# Designing an antibody Fv against a UPF0033 domain-containing protein

The target is a UPF0033 domain-containing protein from unclassified Desulfobacteraceae.

Target sequence: MKRLEDAEKKSDRVLDLRGWSCPWCILKAKSLLLRMSKGQILEVLSTDPEAQINFPLILKKSKDRVIKVEQHKEYFHLFLLRG

Starting VH and VL, numbered sequentially along each chain: VH: QVQLPESGPRLVKPSETLSLTCSVSGENLLSDEALNTWIRQHPGKGLEWIGNIDAFGDTYYSPSLKTRLTISIDTSKNQFYLRLNSATAADTAVYYCARFRGPGDRSPSGQTERGVWGQGTTVTVSS VL: DIVMTQSPLSLPVTPGEPASISCRSSQSSLYSNRNRNLDWYLQKPGQSPQLLIYLYSNRASGVPDRFSGSGSGTYFTLKISRVEAEDVGVYYCMQLRLFYITFGQGTKVEIK

Here is the predicted structure of the unmutated complex.
């Protein structure tokens, strides 16, 4: 089977923030996003339920945004698009 | 060793702008994920949060001061700043800068620093 | 806006006796057990505030074990098991919610 275009993009960078709480997790993610190219995706691993609420709220101050949240039993993934 | 000296004019006339500088040494404002914070203490009173700024220029202000308040950062000078417009005698206080970090966070030197405060500078607003 | 209410505001103590200070947040937190950024500071006379307890229950480096912090939900307590003369000053709770900081009014501890 050939895949010629537009395969679903995996994350470009992974940041493990399990055990970190807001706002500190957000600051670490913003620092890494700043060093990434436009259009790249940062995958954040988190155990802080506030992160799902606070990342969209804070990132709207910039061109970055949360594009996907995947819930797992013990943690979840936030997928952040560098704008 | 982290130090946060506050500097600026100690006497400000009413209606003028109160301006202070926090000069940071021992940590790098650009590479560290901390809240760069201004706090004040009126004579004989408690601590009052003024506002903060992160390394990326995003600011968060006390609602009571928001309309007069500007906090800014210059990562190339490793400094952050306070400007409070239209000063009145009610702004007379000791002004502190502080940097707050996460509970599991480490500085680039590998030390854990929850919060570091400057020594404070007294600003008097008087004619 | 969050209001942090400390009690008592004045606490005269006899050396060697226990002391207890409470701090209550006006906002109920859905995340209090996972995201409690509540610290305790001591401001000794003529000094900058110094950290005693972070994340409501962890002692800062160099803080004697007679200091302990606890709490849940919106209610937090600082305890001193045996007050010493060097413990005088004003104690503040500080809550960090997201990027916003609120201090309690302070509790003045002094030797009676």
């Amino acid at each position: 089977m050939k895949r010629l275009e537009d395969a679903e993009k995996k994350s470009d960078r992974v940041l493990d923030l399990r055990g970190w709480s807001c706002p500190w997790c957000i600051l670490k993610a913003k620092s890494l996003l700043l060093r990434m190219s436009k259009g790249q995706i940062l995958e954040v691993l988190s155990t802080d339920p506030e992160a799902q609420i606070n990342f969209p709220l804070i990132l709207k101050k910039s061109k970055d945004r949360v594009i996907k949240v995947e819930q797992h039993k013990e943690y979840f993934h936030l997928f952040l698009l560098r704008g | 060793q982290v130090q946060l000296p506050e500097s600026g004019p100690r006497l400000v006339k009413p209606s003028e702008t109160l301006s202070l500088t926090c000069s940071v040494s021992g940590e790098n404002l650009l590479s560290d994920e901390a809240l760069n914070t201004w706090i004040r203490q009126h004579p004989g009173k408690g601590l009052e949060w003024i506002g903060n700024i992160d390394a990326f220029g995003d600011t968060y202000y006390s609602p009571s001061l928001k309309t007069r308040l500007t906090i800014s950062i210059d990562t190339s000078k490793n400094q952050f700043y306070l400007r409070l417009n239209s000063a009145t005698a009610a702004d007379t206080a000791v002004y502190y800068c502080a940097r707050f970090r996460g509970p599991g966070d480490r500085s680039p030197s590998g030390q854990t620093e929850r919060g570091v405060w400057g020594q404070g500078t007294t600003v008097t607003v008087s004619s | 806006d969050i209001v942090m209410t400390q009690s008592p505001l004045s606490l005269p103590v006899t050396p060697g006796e226990p002391a207890s200070i409470s701090c209550r947040s006006s906002q109920s937190s859905l995340y209090s057990n996972r995201n409690r950024n509540l610290d305790w500071y001591l401001q000794k006379p003529g000094q900058s505030p110094q950290l005693l307890i972070y994340l409501y229950s962890n002692r800062a480096s160099g803080v004697p074990d007679r200091f302990s912090g606890s709490g849940s939900g919106t209610y937090f307590t600082l305890k001193i098991s045996r007050v010493e003369a060097e413990d005088v000053g004003v104690y503040y709770c500080m809550q960090l919610r997201l990027f916003y900081i609120t201090f309690g009014q302070g509790t003045k501890v002094e030797i009676k």

All structures and effects on binding are model predictions, plausible estimates rather than measurements.

## The loops around target residues 18–34

The first variant, VH Thr59→Ala + VH Pro103→Val + VL Ser29→His + VL Asn37→Gln, is predicted to strengthen binding. In CDR-L1, the longer Gln37 keeps asparagine's hydrogen bond to the target's Cys22 backbone and adds bonds to Ser21 and Trp24. That extra reach is a plausible source of the gain, though no change is tested alone. VH Val103 gives up proline's packing on target Trp24, and the other two positions make little or no contact. All four changes are carried forward.

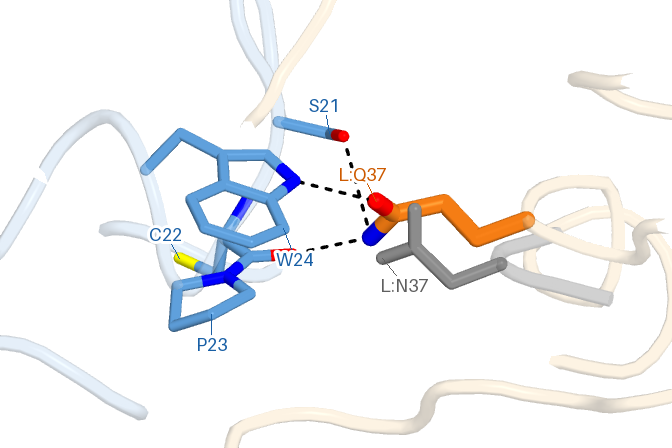
VL Asn37→Gln beside target Ser21, Cys22 and Trp24, with the old side chain gray, the new one orange and target residues blue. Here and below, any dashes link polar atoms that lie close in one sampled model; the text follows the consensus of the predictions, so the two can differ.

Predicted affinity after VH Asp54→Gln + VL Tyr31→His + VL Arg34→Tyr + VL Leu98→Val turns out far lower than that of the best design so far. VH Gln54 reduces a salt bridge with target Lys30 to a hydrogen bond. Both CDR-L1 replacements lose touch with the target's Pro49–Glu50 loop, while the shorter VL Val98 leaves target Pro23 and Asn54 for Ile58.

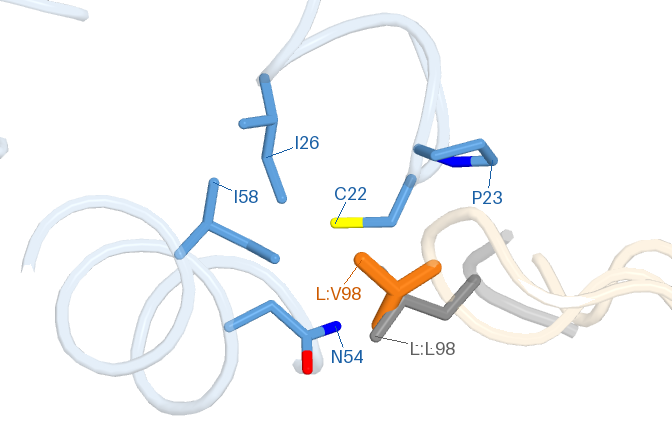
VL Leu98→Val with target Pro23, Asn54 and Ile58.

With VH Phe56→Ile + VH Gly102→Glu + VH Asp105→Gly + VL Phe99→His, computed affinity falls sharply. The model cannot place this binder reliably, so its new contacts are unknown. Previously, VH Phe56 lay along the target helix at Leu27, Lys30, Ser31 and Leu34, and VL Phe99 covered Pro23, Leu27 and Ile58. Replacing both phenyl rings may remove too much hydrophobic packing.

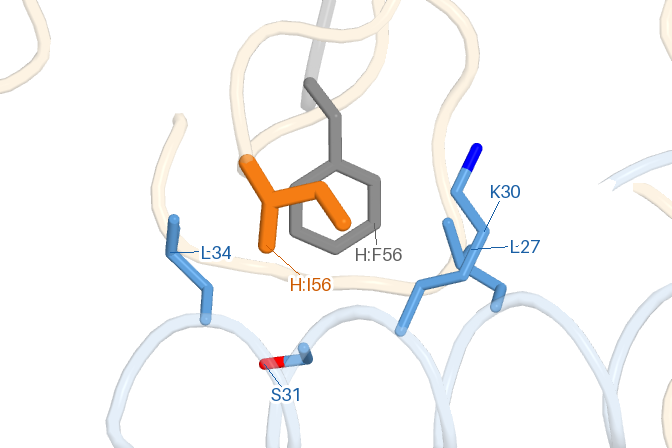
VH Phe56→Ile with target Leu27, Lys30, Ser31 and Leu34.

The modelled interaction of VH Leu35→Val + VH Asp54→Ser + VH Arg106→Glu + VL Leu96→Gly loses much strength against the best design so far. VH Val35 still meets target Trp24, but VH Ser54 has no charge to pair with Lys30. VL Gly96, lacking a side chain, abandons leucine's packing on target Pro23 and Trp24, probably leaving those rings poorly covered.

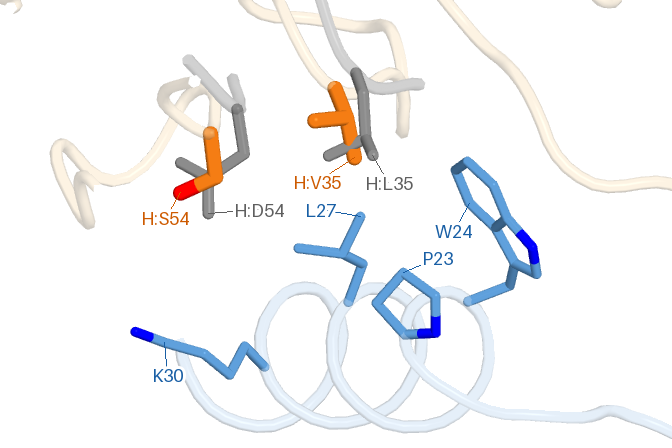
VH Leu35→Val + VH Asp54→Ser with target Pro23, Trp24, Leu27 and Lys30.

## CDR-H3 and the target's Arg18–Trp24 segment

If VH Phe100→Ile + VH Asp105→Arg + VH Arg106→Leu is introduced, predicted binding stays about the same. VH Ile100 packs against target Trp24, which phenylalanine only grazed. VH Arg105, however, loses the backbone hydrogen bond to target Gly19 and brings a positive charge near Arg18. These effects may cancel, or this part of CDR-H3 may simply be tolerant. The changes are not kept.

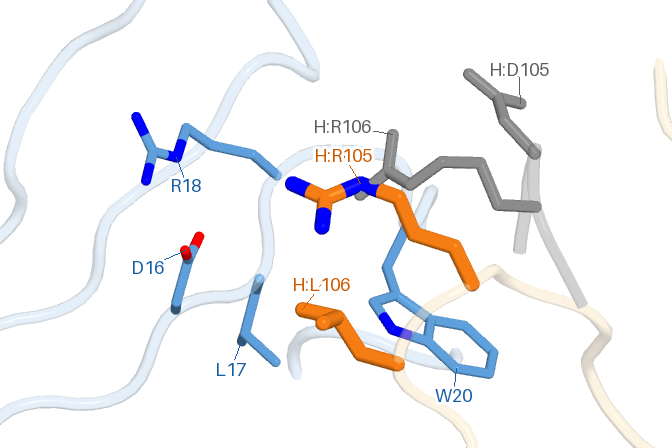
VH Asp105→Arg + VH Arg106→Leu near target Arg18 and Trp20, with the old binder laid onto the new pose.

VH Gly104→Asp + VH Arg106→His + VL Arg34→Thr + VL Leu96→Asp is predicted to weaken binding greatly. VH Asp104 gains packing on target Trp20, but VL Thr34 loses arginine's close contact with Pro49 and Glu50. VL Asp96 only skims target Pro23 and Trp24, and a carboxylate is likely a poor substitute for leucine against these largely nonpolar rings.

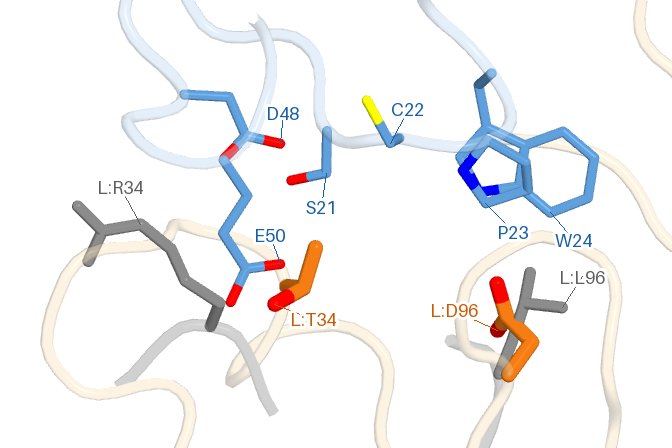
VL Arg34→Thr + VL Leu96→Asp near target Pro23, Trp24, Asp48 and Glu50, with the old binder laid onto the new pose.

Computed affinity following VH Asn28→Ser + VH Arg101→Asp + VH Gly104→Asn + VH Arg106→Asn turns out essentially unchanged. Where glycine hardly reached the target, VH Asn104 hydrogen-bonds to the Arg18 backbone and rests on Gly19 and Trp20. The other three positions remain peripheral. The added contacts bring no net gain in this combination, and it is set aside.

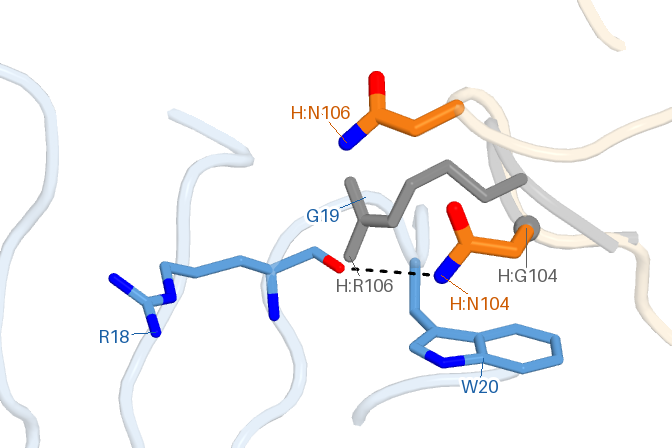
VH Gly104→Asn + VH Arg106→Asn beside target Arg18, Gly19 and Trp20.

## The target's helical face and its lysines

With VH Glu33→Ser + VH Leu35→Phe + VH Gly102→Glu + VL Leu98→Lys, predicted affinity decreases relative to the best design so far. VH Ser33 offers target Lys28 only a hydrogen bond, although neighboring VH Asp32 takes over the salt bridge. VH Phe35 and VH Glu102 add packing around target Trp24, while VL Lys98 loses leucine's contact with Pro23. The new packing apparently does not make up for the losses.

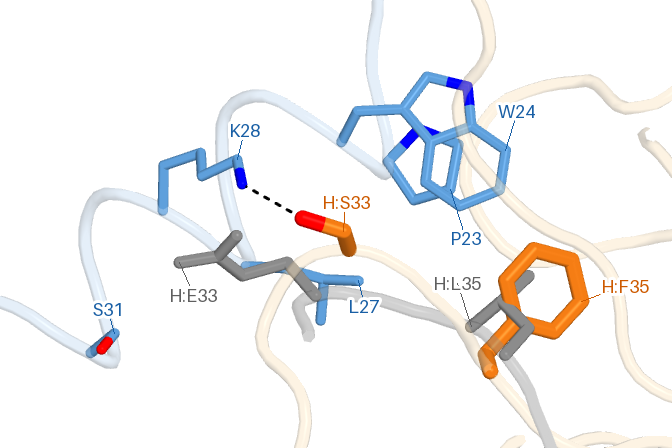
VH Glu33→Ser + VH Leu35→Phe with target Pro23, Trp24, Leu27 and Lys28.

The interaction made by VH Phe56→Leu + VH Asp58→Glu + VH Phe100→Leu + VH Gly102→Met is modelled as far weaker. VH Glu58 pairs with both Lys30 and Lys61 of the target, and VH Met102 reaches Pro23, Trp24 and Leu27. Yet the binder shifts, VH Leu56 misses target Leu27, and VH Leu35 leaves Trp24. Attractive local contacts may be worth little when the surrounding fit is disturbed.

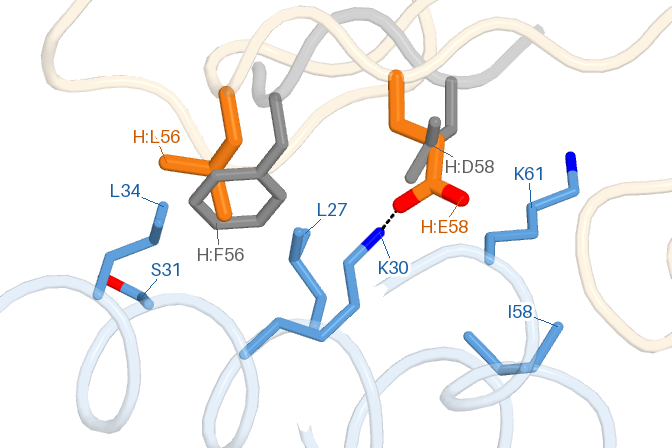
VH Phe56→Leu + VH Asp58→Glu with target Leu27, Lys30, Leu34 and Lys61.

If VH Ala34→Phe + VH Phe56→Asp + VL Leu98→Arg is introduced, binding is expected to weaken severely. VL Arg98 gains a salt bridge to target Glu50 and a hydrogen bond to Asn54 but no longer covers Pro23. VH Asp56 retains only the Leu34 contact on the target helix, and VH Phe34 adds no firm contact. Trading hydrophobic coverage for charge appears costly here.

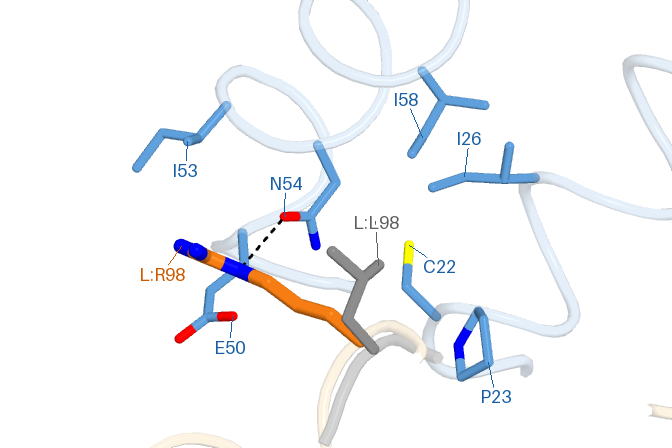
VL Leu98→Arg with target Pro23, Glu50 and Asn54.

VH Glu33→Trp + VH Phe56→Met + VL Gln37→Met + VL Leu96→Met is predicted to weaken binding. The methionines preserve much of the packing, although VH Met56 misses target Leu34. The clearer losses are polar: VH Trp33 cannot form the salt bridge to target Lys28, and VL Met37 gives up glutamine's hydrogen bonds to Ser21, Cys22 and Trp24.

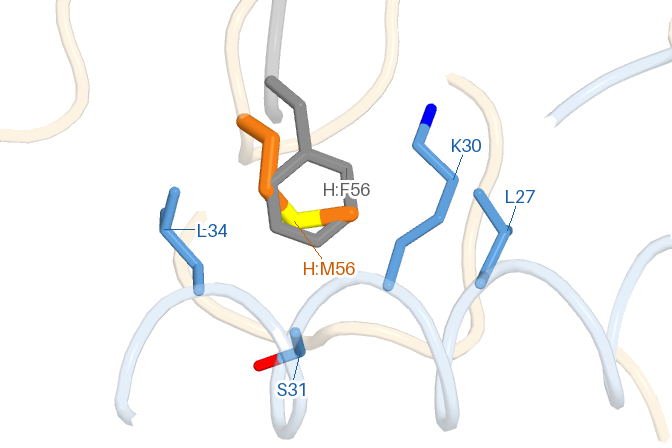
VH Phe56→Met with target Leu27, Lys30, Ser31 and Leu34.

Modelled affinity following VH Leu35→Asn + VH Phe56→Trp + VL Tyr31→His + VL Arg34→Phe turns out much lower. VH Trp56 touches the same target residues as phenylalanine, and VH Asn35 still meets Trp24, so their contacts do not explain the drop. CDR-L1 is a likelier cause: VL His31 and VL Phe34 largely withdraw from the target's Pro49–Glu50 loop.

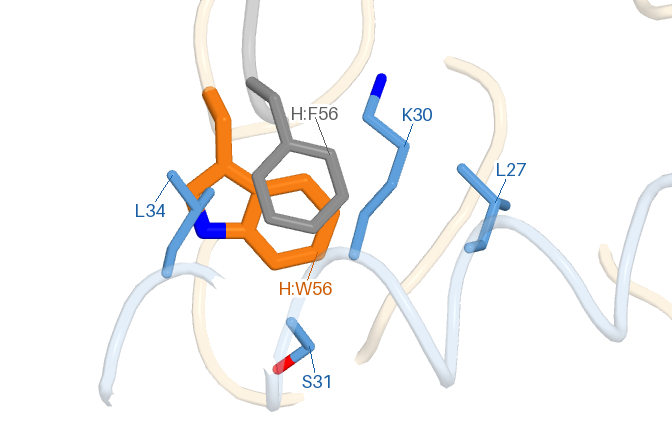
VH Phe56→Trp with target Leu27, Lys30, Ser31 and Leu34.

## CDR-H2 and target Leu27

With VH Ala34→Val + VH Ala55→Leu + VH Gly104→Asn, predicted affinity increases over the best design so far. VH Leu55 reaches target Leu27, which alanine did not, and VH Asn104 again engages Arg18, Gly19 and Trp20. VH Val34 remains peripheral. Elsewhere, VH Asp32 gains a salt bridge to target Lys28 as VH Asp54 loses its bridge to Lys30. Since VH Asn104 also appeared in a neutral variant, the credit belongs to the combination. All three changes are carried forward.

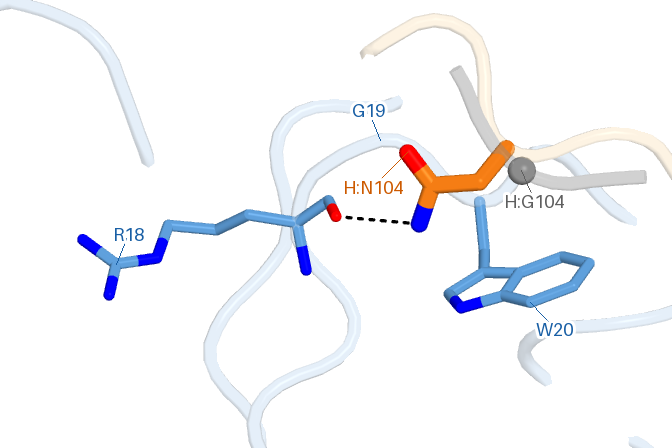
VH Gly104→Asn beside target Arg18, Gly19 and Trp20.

The computed interaction of VH Asp54→Asn + VH Leu55→Pro + VH Pro108→Arg + VL Tyr31→His loses strength against this new best. VH Asn54 stays on target Leu27, but VH Pro55 does not reach it. VL Tyr31 had come to pack against target Glu50, Ile53 and Asn54, hydrogen-bonding to the last. The smaller histidine again makes no lasting contact.

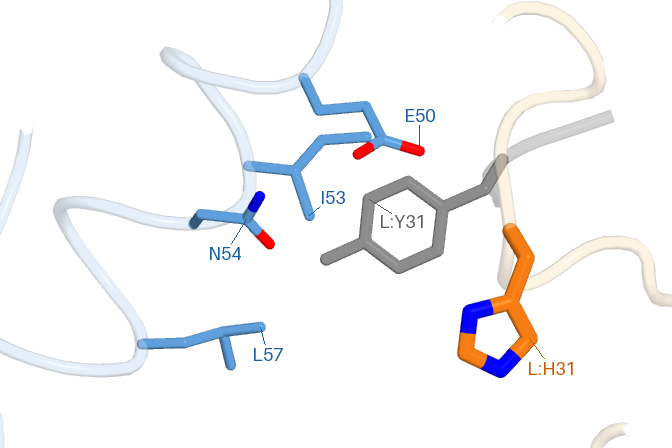
VL Tyr31→His with target Glu50, Ile53 and Asn54.

If VH Asn28→Ser + VH Asp54→Thr + VH Gly115→Ala is introduced, predicted binding stays about the same. VH positions 28 and 115 lie clear of the target, and VH Thr54 packs on Leu27 as aspartate did. With its salt bridge already gone, the aspartate seems replaceable. VH Leu55 and VL Tyr31 lose contacts with target Leu27 and Asn54, respectively, at no evident cost. The changes are not kept.

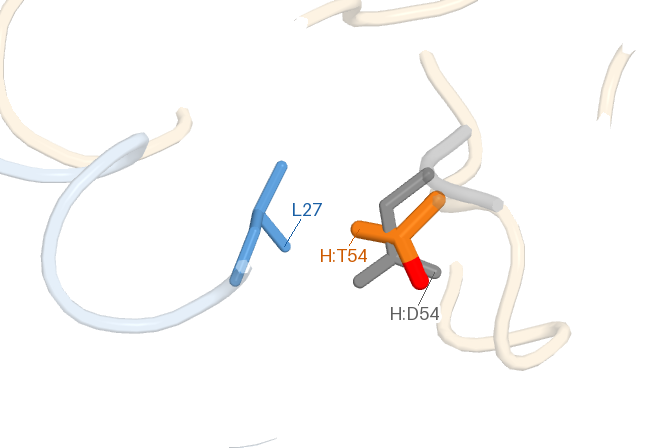
VH Asp54→Thr beside target Leu27.

## What the target wants from a binder

The best design overall is predicted to bind more strongly than the start, with a confidently modelled interface. It carries VH Ala34→Val + VH Ala55→Leu + VH Thr59→Ala + VH Pro103→Val + VH Gly104→Asn + VL Ser29→His + VL Asn37→Gln.

Final sequences: VH: QVQLPESGPRLVKPSETLSLTCSVSGENLLSDEVLNTWIRQHPGKGLEWIGNIDLFGDAYYSPSLKTRLTISIDTSKNQFYLRLNSATAADTAVYYCARFRGVNDRSPSGQTERGVWGQGTTVTVSS VL: DIVMTQSPLSLPVTPGEPASISCRSSQSHLYSNRNRQLDWYLQKPGQSPQLLIYLYSNRASGVPDRFSGSGSGTYFTLKISRVEAEDVGVYYCMQLRLFYITFGQGTKVEIK

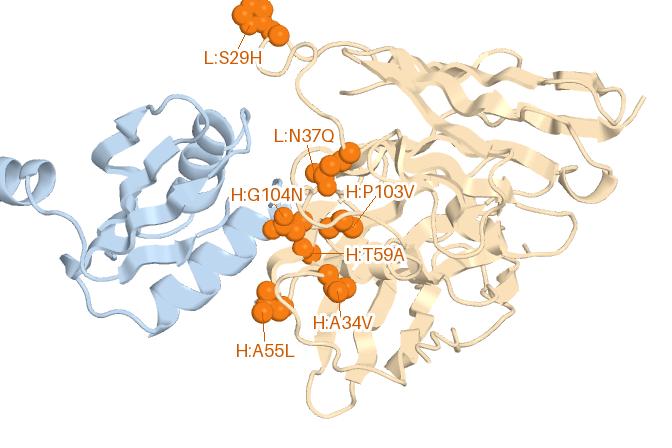
The final complex, with the target pale blue, the binder pale orange and side chains that differ from the start shown as orange spheres.

Because changes always came in groups, each positional preference is an inference. The predictions favor hydrophobic coverage of target Pro23, Trp24, Leu27, Leu34 and Ile58, supplied by phenylalanines at VH 56 and VL 99 and leucines at VL 96 and VL 98, perhaps helped by VH Leu55.

Around this core, they favor acidic partners for the target's lysines: VH Asp32 and VH Glu33 for Lys28, and VH Asp58 for Lys30. Amides suit the exposed target backbone, with VL Gln37 at Cys22 and VH Asn104 at Arg18. VL Tyr31 and VL Arg34 cover the target's Pro49–Asn54 region, where VL Arg97 pairs with Glu50.

The predictions argue against shrinking or charging the core leucines, replacing VH Phe56 even with another hydrophobic residue, and putting histidine at VL 31. Extra salt bridges did not rescue variants that also gave up core packing.